Student: Which surface of the target does this antibody Fv cover? The target is the molybdopterin synthase sulfur carrier subunit from Paracoccaceae.

Target sequence: MVEINLWSGLRRLAGDQVVIPVTGSTVRAILDALVAAHPALAPVIKAGVSVSVNGEIVTDLNAPVAETDEVYLIQRIKGG

Starting design: VH: QVQLQQSGAELVKPGASVKLSCKASGYTSTGNSWYWVKQRPGQGLEWIGEIRTKSGKLNFNEKFKSKATLTVDKSSSTAYMQLSSLTSEDSAVYYCTRHFLLDYWGQGTLVTVSA VL: DIQMTQSPASLSVSVGETVTITCRASENIGLNLAWYQQKQGKSPQLLVYAADLLADGVPSRFSGSGSGTQYSLKINSLQSEDFGSYYCQHSFRGTRTFGGGTKLEIK

A model of the two together, with the target as the first chain:
């Protein structure tokens, strides 16, 4: 399974979990699996998040993701 | 709470090798990478390379590709960096870090290469 | 190889002043830019990630900005604990490069 690391305030929406394992092989698929497992994340993900794969911010939802990749989900809340 | 504990200071002769260790505790993820950073006295930071825990995949700063060997022991949550063919240019503090953001840093290991 | 050009190399300022430190990347690195603070004798600490997001526990007087090839770290109303060295770092295309650093000293 792909381990999605949650940054900062996203953890509270997932029961204070730091890491959530999901099944998927693309950025889109792992985000869909994450929302299915943790519906409370749906509004924040729909509003916009940044996904880091192996240290690089990835904007292509079709980008491949391997189970050995380091995946981080970052909430983009600006202007706070 | 995540902590990274690095091995103690090393005093070594030119031409020798040294193996530095970095032990993680308080960590719940198995997928995060290990990163190594060099800092010479009074100088800036240099990224050496990284090893991905699950795959063992390596990425190096080209400058360090033949200098450093990176390994991981998953069972002990310990990463290692071996530096070979040491010269005075290798005298530095060496940091280990974790996460793609480099937000967990060890305390550093001083390596002194002296004749 | 992606080079990071950081300026200034050093800056002598007083408490209460506003400081701006810049980094230029040799190619477009998007949001793949972080800023680190290193106090003398200590390990570096993350200040800013993804170009403009503050790390947890970082005071709001710090802010990051920029995209593409030009990035800045701004410190409003400098405090005595802010003196030290600052480094930018890219994390693009499987490599990482630190800027040369900025030493922030008391005037």
């Amino acid at each position: 399974m792909v381990e999605i690391n949650l940054w900062s305030g996203l953890r509270r929406l997932a029961g204070d979990q730091v890491v959530i394992p999901v099944t998927g092989s693309t950025v889109r698929a792992i985000l869909d699996a994450l929302v299915a497992a943790h519906p409370a994340l749906a509004p924040v993900i729909k509003a916009g998040v940044s996904v880091s794969v192996n240290g690089e911010i990835v904007t292509d939802l079709n980008a491949p993701v391997a189970e050995t990749d380091e995946v981080y989900l970052i909430q983009r809340i600006k202007g706070g | 709470q995540v902590q990274l504990q690095q091995s103690g200071a090393e005093l070594v002769k030119p031409g020798a090798s040294v193996k530095l260790s970095c032990k993680a505790s308080g960590y719940t993820s198995t997928g995060n990478s290990w990163y190594w950073v060099k800092q010479r006295p009074g100088q800036g930071l240099e990224w050496i390379g990284e090893i991905r825990t699950k795959s063992g995949k390596l990425n190096f700063n080209e400058k360090f590709k033949s200098k450093a060997t990176l390994t991981v022991d998953k069972s002990s949550s310990t990463a290692y960096m071996q530096l070979s063919s040491l010269t005075s240019e290798d005298s530095a503090v060496y940091y280990c870090t974790r996460h793609f953001l480099l937000d967990y840093w060890g305390q550093g290991t001083l390596v002194t290469v002296s004749a | 190889d992606i080079q990071m050009t950081q300026s200034p190399a050093s800056l002598s300022v007083s408490v209460g002043e506003t400081v701006t430190i810049t980094c230029r990347a040799s190619e477009n690195i998007g949001l793949n830019l972080a800023w680190y603070q290193q106090k003398q004798g200590k390990s570096p600490q993350l200040l800013v990630y993804a170009a403009d997001l503050l790390a947890d526990g970082v005071p709001s007087r710090f802010s990051g900005s920029g995209s593409g090839t030009q990035y800045s770290l701004k410190i409003n109303s400098l405090q005595s604990e802010d003196f030290g060295s600052y480094y930018c770092q890219h994390s693009f295309r499987g490599t990482r490069t630190f800027g040369g650093g900025t030493k922030l000293e008391i005037k």

Tutor: It covers a face of strands and loops, where the target's hydrophobic W7, I57, Y72 and I74 lie among polar N54, E56, E70 and R76. All structures and binding changes here are computed, with no measurement to confirm them. Numbering runs sequentially along each chain, without an antibody scheme.

Student: Does light-chain Y49F show enhanced affinity over the starting design?

Tutor: No, predicted affinity is comparable, so the start remains the incumbent. This framework ring still rests on target I74 and trades its hydrogen bond to target W7 for packing, suggesting that the hydroxyl is dispensable.

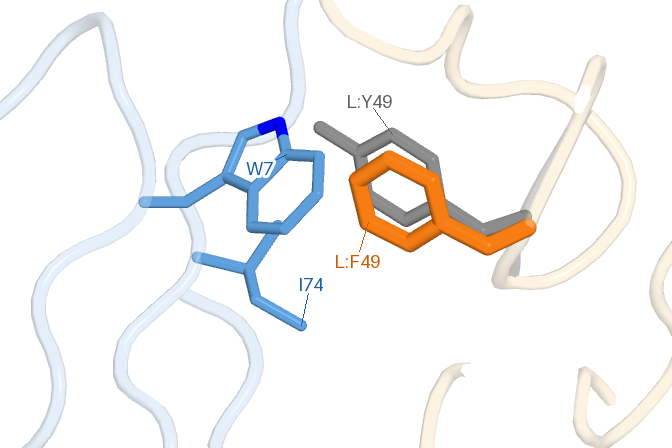
Light-chain Y49F beside target W7 and I74, with the old side chain gray, the new one orange and target residues blue. Throughout, dashed lines are the polar contacts of just the one model drawn; the description keeps to bonds found in a majority of the models.

Student: Is heavy-chain Y35L a poorer binder than the incumbent?

Tutor: No, it is modelled as equivalent and is not kept. The CDR-H1 tyrosine only grazes target E70, and leucine makes no lasting contact.

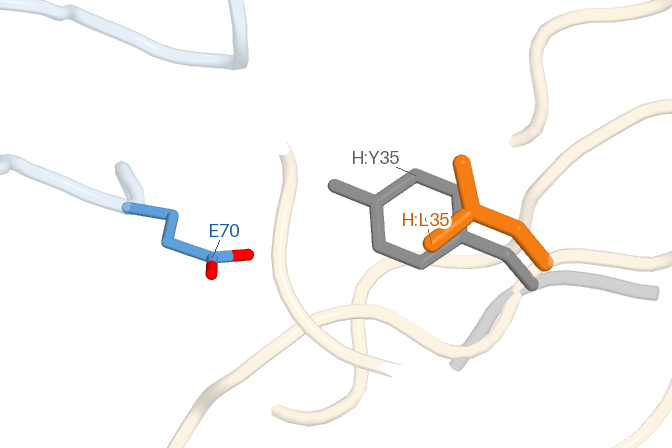
Heavy-chain Y35L with target E70.

Student: How would you categorise light-chain R93V?

Tutor: As affinity-reducing, by prediction. This CDR-L3 position loses its backbone hydrogen bond to target E56. Valine branches close to the main chain, which may disfavor the loop shape that the bond requires.

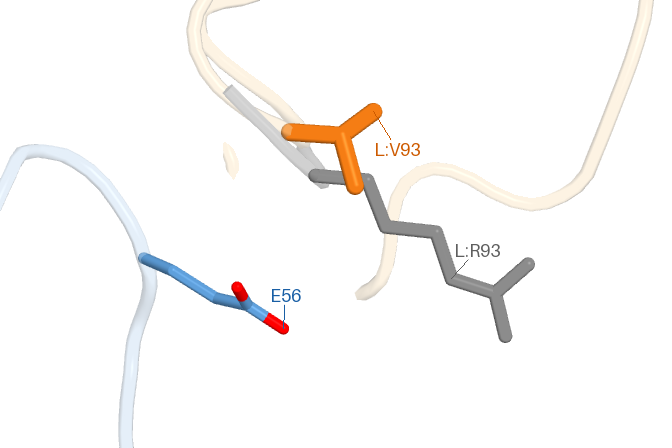
Light-chain R93V with target E56.

Student: Does heavy-chain G31E enhance affinity?

Tutor: Yes, predicted affinity rises, and this becomes the incumbent. The CDR-H1 glycine brushes target E70, whereas glutamate has no steady partner. Elsewhere, heavy-chain F100 gains packing against target W7. The benefit may be indirect, perhaps from a less flexible loop.

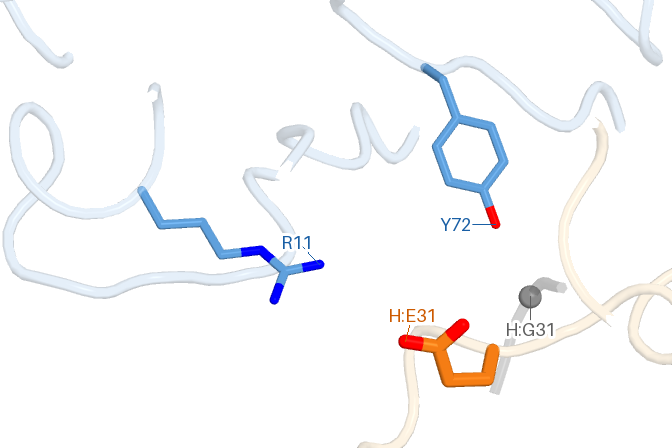
Heavy-chain G31E with target R11 and Y72, the old binder laid onto the new pose.

Student: Is light-chain L31R a poorer binder?

Tutor: Yes, it is predicted to be far poorer. Leucine in CDR-L1 lies against target I57, while arginine brings positive charge near target R76, a likely source of repulsion. The binder shifts, heavy-chain S33 loses its backbone bond to target E70, and heavy-chain F100 leaves target W7 and I74.

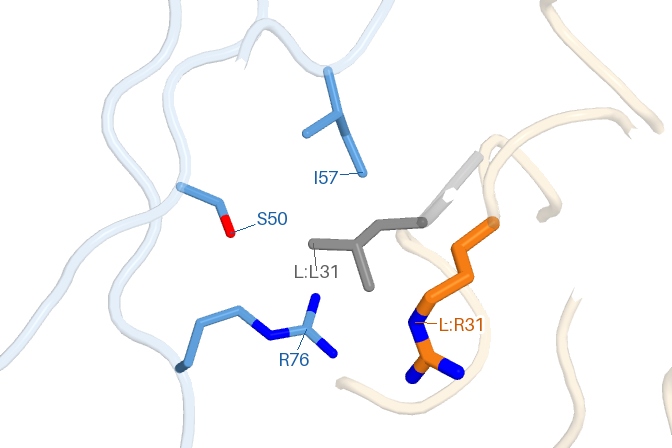
Light-chain L31R with target S50, I57 and R76.

Student: Which category fits light-chain Y49R?

Tutor: Affinity-reducing, as computed. Packing moves from target I74 to W7. Heavy-chain R52 loses its hydrogen bond to target N54, heavy-chain K54 its salt bridge to target E3, and heavy-chain F100 its contact with target I74. Since phenylalanine is tolerated, this site seems to prefer an uncharged ring.

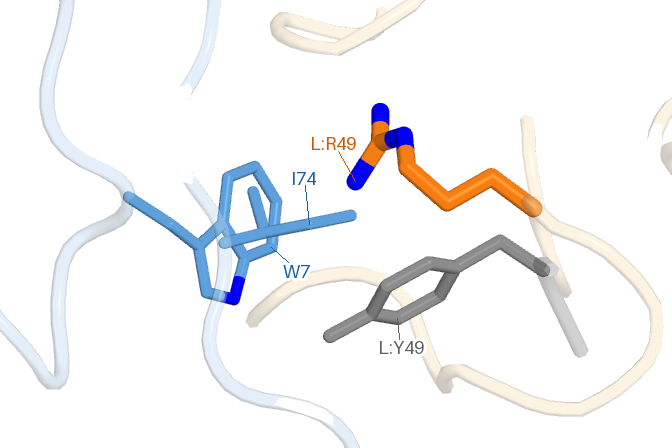
Light-chain Y49R with target W7 and I74.

Student: Does light-chain F92L improve on the incumbent's affinity?

Tutor: No, it is expected to be comparable, so phenylalanine stays. Either CDR-L3 side chain leans on target E56, a contact that apparently needs no ring.

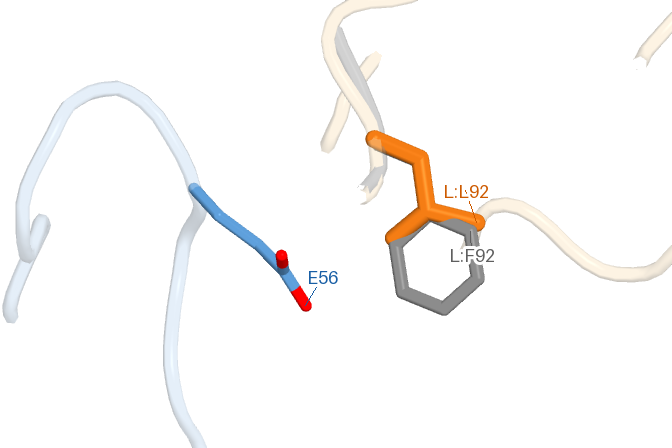
Light-chain F92L with target E56.

Student: Is heavy-chain N32H + heavy-chain F100S + light-chain Y49F a poorer binder?

Tutor: No, it is predicted to bind better, and all three mutations carry forward. In CDR-H1, asparagine only skims target E70, while histidine packs against it and hydrogen-bonds to target N5. Light-chain F49 touches target W7 as well as I74.

In CDR-H3, phenylalanine covers target W7, S52, G55, Y72 and I74. Serine instead nestles against target N54 and E70, bonding to that glutamate through side chain and backbone, and to the backbone of target G55. Heavy-chain R52 gains a salt bridge to target D69, heavy-chain L101 reaches target Y72, and light-chain A50 meets target I57, although heavy-chain H99 leaves target W7. The new polar network may outweigh the lost packing, but no single mutation can take the credit.

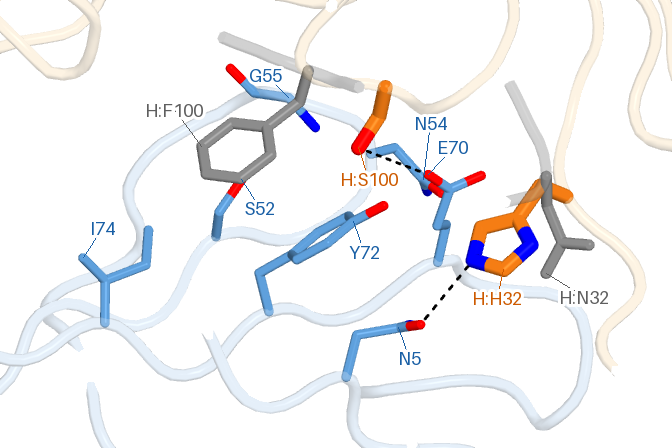
Heavy-chain F100S + N32H with target N5, S52, N54, G55, E70, Y72 and I74.

Student: How would you classify light-chain N32S?

Tutor: As affinity-enhancing in the model, making it the new incumbent. Serine in CDR-L1 keeps the hydrogen bond to the backbone of target I57 but drops asparagine's packing against target E56. Light-chain S91 now presses on target G55 and light-chain R96 bonds to the backbone of target N54, while heavy-chain S100 loses its bond to target G55. The shorter side chain may let CDR-L3 settle closer.

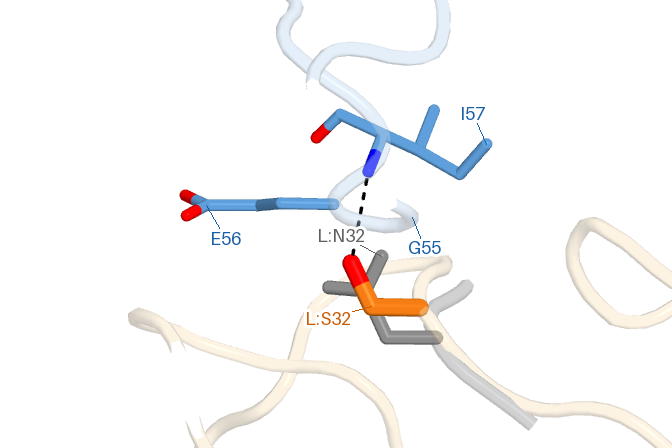
Light-chain N32S with target G55, E56 and I57.

Student: Does light-chain L53V show enhanced affinity?

Tutor: No, computed affinity is comparable, and leucine stays. Valine in CDR-L2 still reaches target I74 but no longer R76, so the latter contact seems to matter little.

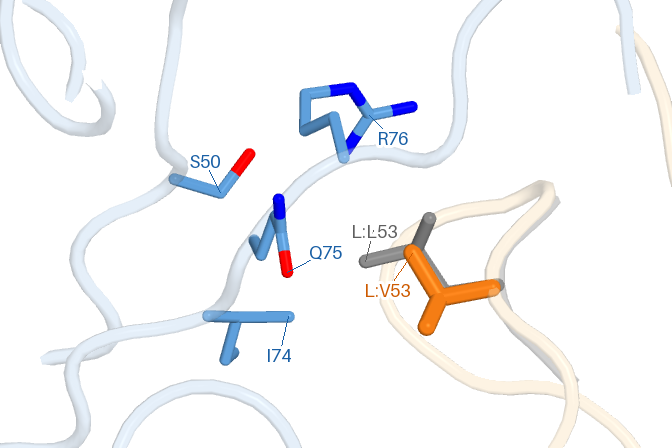
Light-chain L53V with target S50, I74, Q75 and R76.

Student: Does light-chain S91G bind more poorly?

Tutor: No, it is predicted to be equivalent, and the incumbent stands. Serine in CDR-L3 packs against target G55 and bonds to its backbone, while glycine hardly meets target G55 or E56. The contacts do not explain why that loss is tolerated.

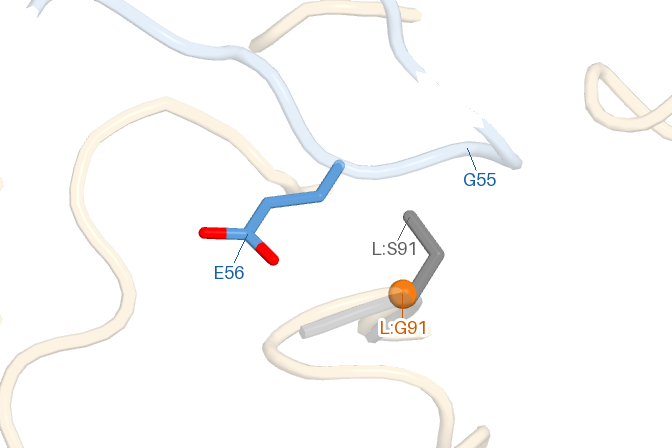
Light-chain S91G with target G55 and E56.

Student: Where does light-chain A50D fall?

Tutor: It is predicted to be strongly affinity-reducing. Aspartate in CDR-L2 keeps alanine's contact with target I57 and adds a hydrogen bond to target S50, while heavy-chain K54 loses its bond to the backbone of target E67. Burying a charge beside a hydrophobic residue may cost more than the new bond repays.

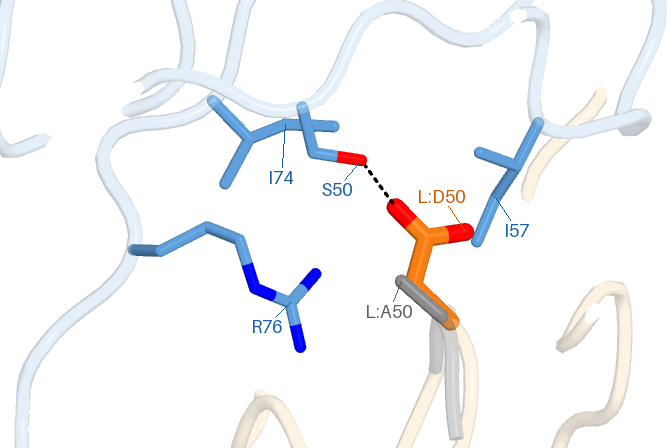
Light-chain A50D with target S50, I57, I74 and R76.

Student: Does heavy-chain S100Q + light-chain F49Y + light-chain S91W enhance affinity?

Tutor: No, predicted affinity is greatly diminished. In the incumbent these positions touch target N54 and E70, W7 and I74, and G55, respectively. The variant cannot be placed reliably on the target, so its contacts are unknown. Crowding from enlarging both serines is only a guess.

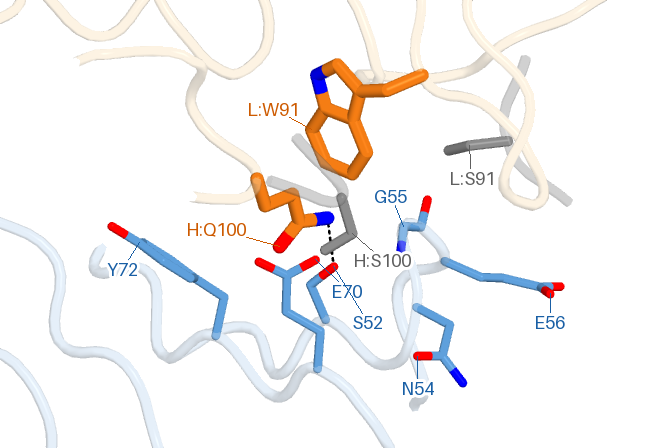
Heavy-chain S100Q + light-chain S91W with target S52, N54, G55, E56, E70 and Y72.

Student: Is heavy-chain S100F + light-chain S32N + light-chain F49Y a poorer binder?

Tutor: Yes, far poorer by prediction. All three mutations restore starting residues. Heavy-chain F100 covers target S52, G55, Y72 and I74 in place of serine's bonds to target E70. Light-chain N32 adds packing against target E56 and I57, while light-chain Y49 loses target W7. Heavy-chain H32, heavy-chain L101 and light-chain A50 also lose contacts. The histidine alone thus seems unable to sustain the gains.

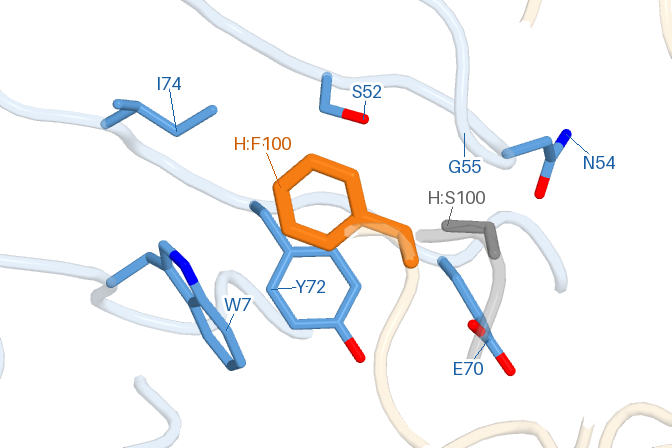
Heavy-chain S100F with target W7, S52, N54, G55, E70, Y72 and I74.

Student: How would you categorise heavy-chain D103R?

Tutor: As affinity-reducing, in the model. Either CDR-H3 residue only grazes target W7. Heavy-chain H32 gains a bond to target Y72, but heavy-chain R52, K54 and S55 lose contacts with target N54, E67 and T68, respectively. Reversing the charge may indirectly unsettle CDR-H2.

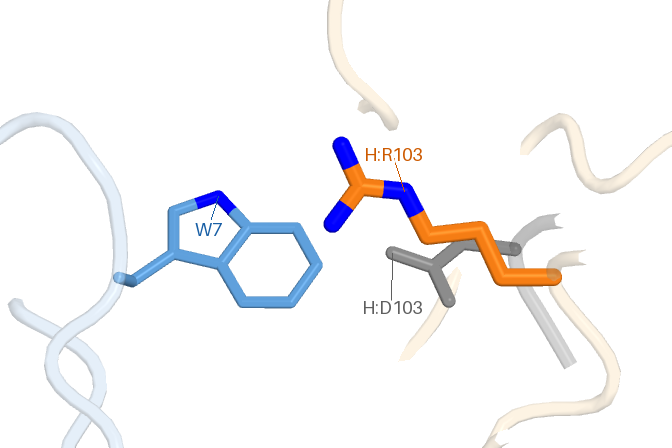
Heavy-chain D103R with target W7.

Student: Does light-chain S32L show enhanced affinity over the incumbent?

Tutor: No, computed affinity drops sharply. Leucine lies against target E56 and I57 but cannot make serine's hydrogen bond to the latter's backbone. Heavy-chain S100 and light-chain L31 and L53 lose packing too. Serine and asparagine both make that bond, suggesting that this site needs a polar group, preferably a small one.

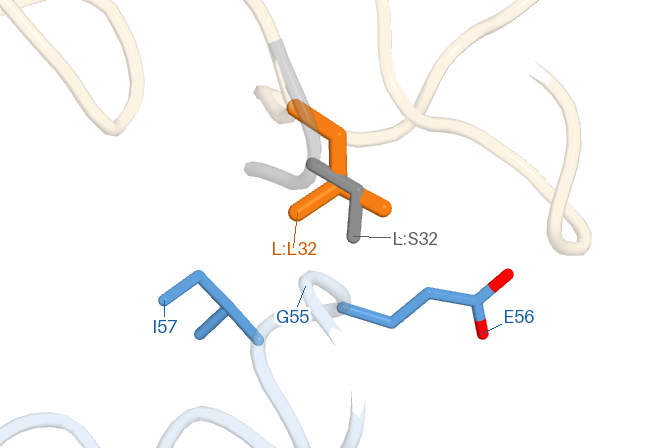
Light-chain S32L with target G55, E56 and I57.

Student: Is heavy-chain S100N + light-chain F92Y + light-chain R93Y a poorer binder?

Tutor: Yes, it is expected to be much poorer. Both tyrosines preserve the contacts with target E56. Asparagine bonds to target S52 and the backbone of target E70 and packs more widely, but lacks serine's side-chain bond to that glutamate's carboxylate. Light-chain L53 leaves target I74, and light-chain R96 loses its bond to target N54. The mutations' separate effects are unresolved.

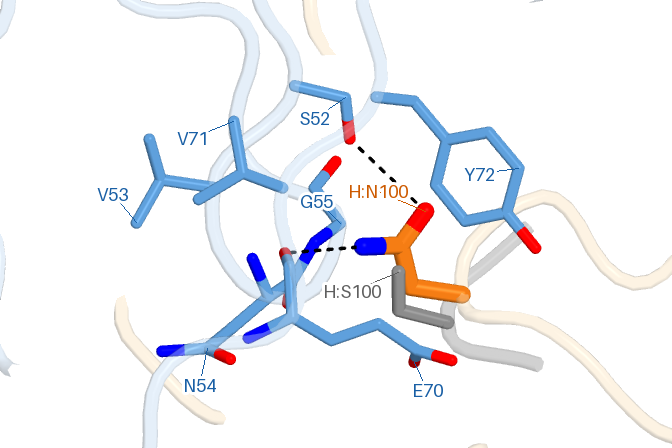
Heavy-chain S100N with target S52, V53, N54, G55, E70, V71 and Y72.

Student: Which design is best overall?

Tutor: The one carrying heavy-chain G31E + N32H + F100S and light-chain N32S + Y49F. It is predicted to bind far better than the start, with a confidently modelled interface.

Final design: VH: QVQLQQSGAELVKPGASVKLSCKASGYTSTEHSWYWVKQRPGQGLEWIGEIRTKSGKLNFNEKFKSKATLTVDKSSSTAYMQLSSLTSEDSAVYYCTRHSLLDYWGQGTLVTVSA VL: DIQMTQSPASLSVSVGETVTITCRASENIGLSLAWYQQKQGKSPQLLVFAADLLADGVPSRFSGSGSGTQYSLKINSLQSEDFGSYYCQHSFRGTRTFGGGTKLEIK

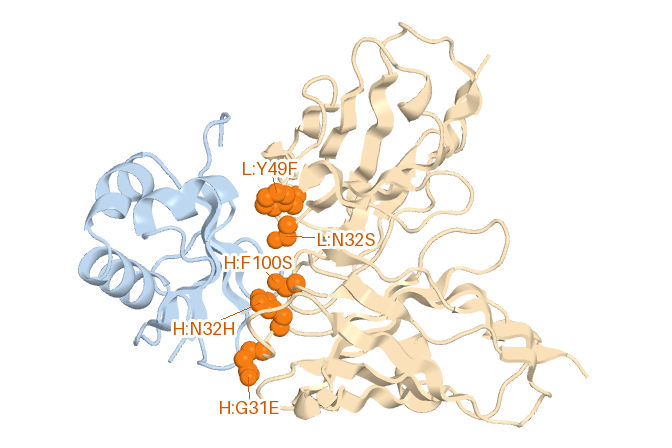
The final complex, with the target pale blue, the binder pale orange and side chains that differ from the start as orange spheres.

Student: What does this target want from a binder?

Tutor: The predictions favor small polar residues at the center: light-chain S32 bonding to the backbone of target I57, and heavy-chain S100 engaging target E70 alongside heavy-chain H32, though that pair is supported only in combination. They also favor heavy-chain E31, despite its lack of a steady contact.

Around these, the favored design has an aromatic ring at light-chain 49 against target W7 and I74, nonpolar light-chain L31 and A50 against target I57, and heavy-chain L101 against target W7 and Y72. Salt bridges join heavy-chain R52 to target D69 and light-chain D52 to target R76.

The predictions argue against arginine at light-chain 31 or 49 or heavy-chain 103, aspartate at light-chain 50, leucine at light-chain 32, valine at light-chain 93, and combinations that enlarge heavy-chain S100.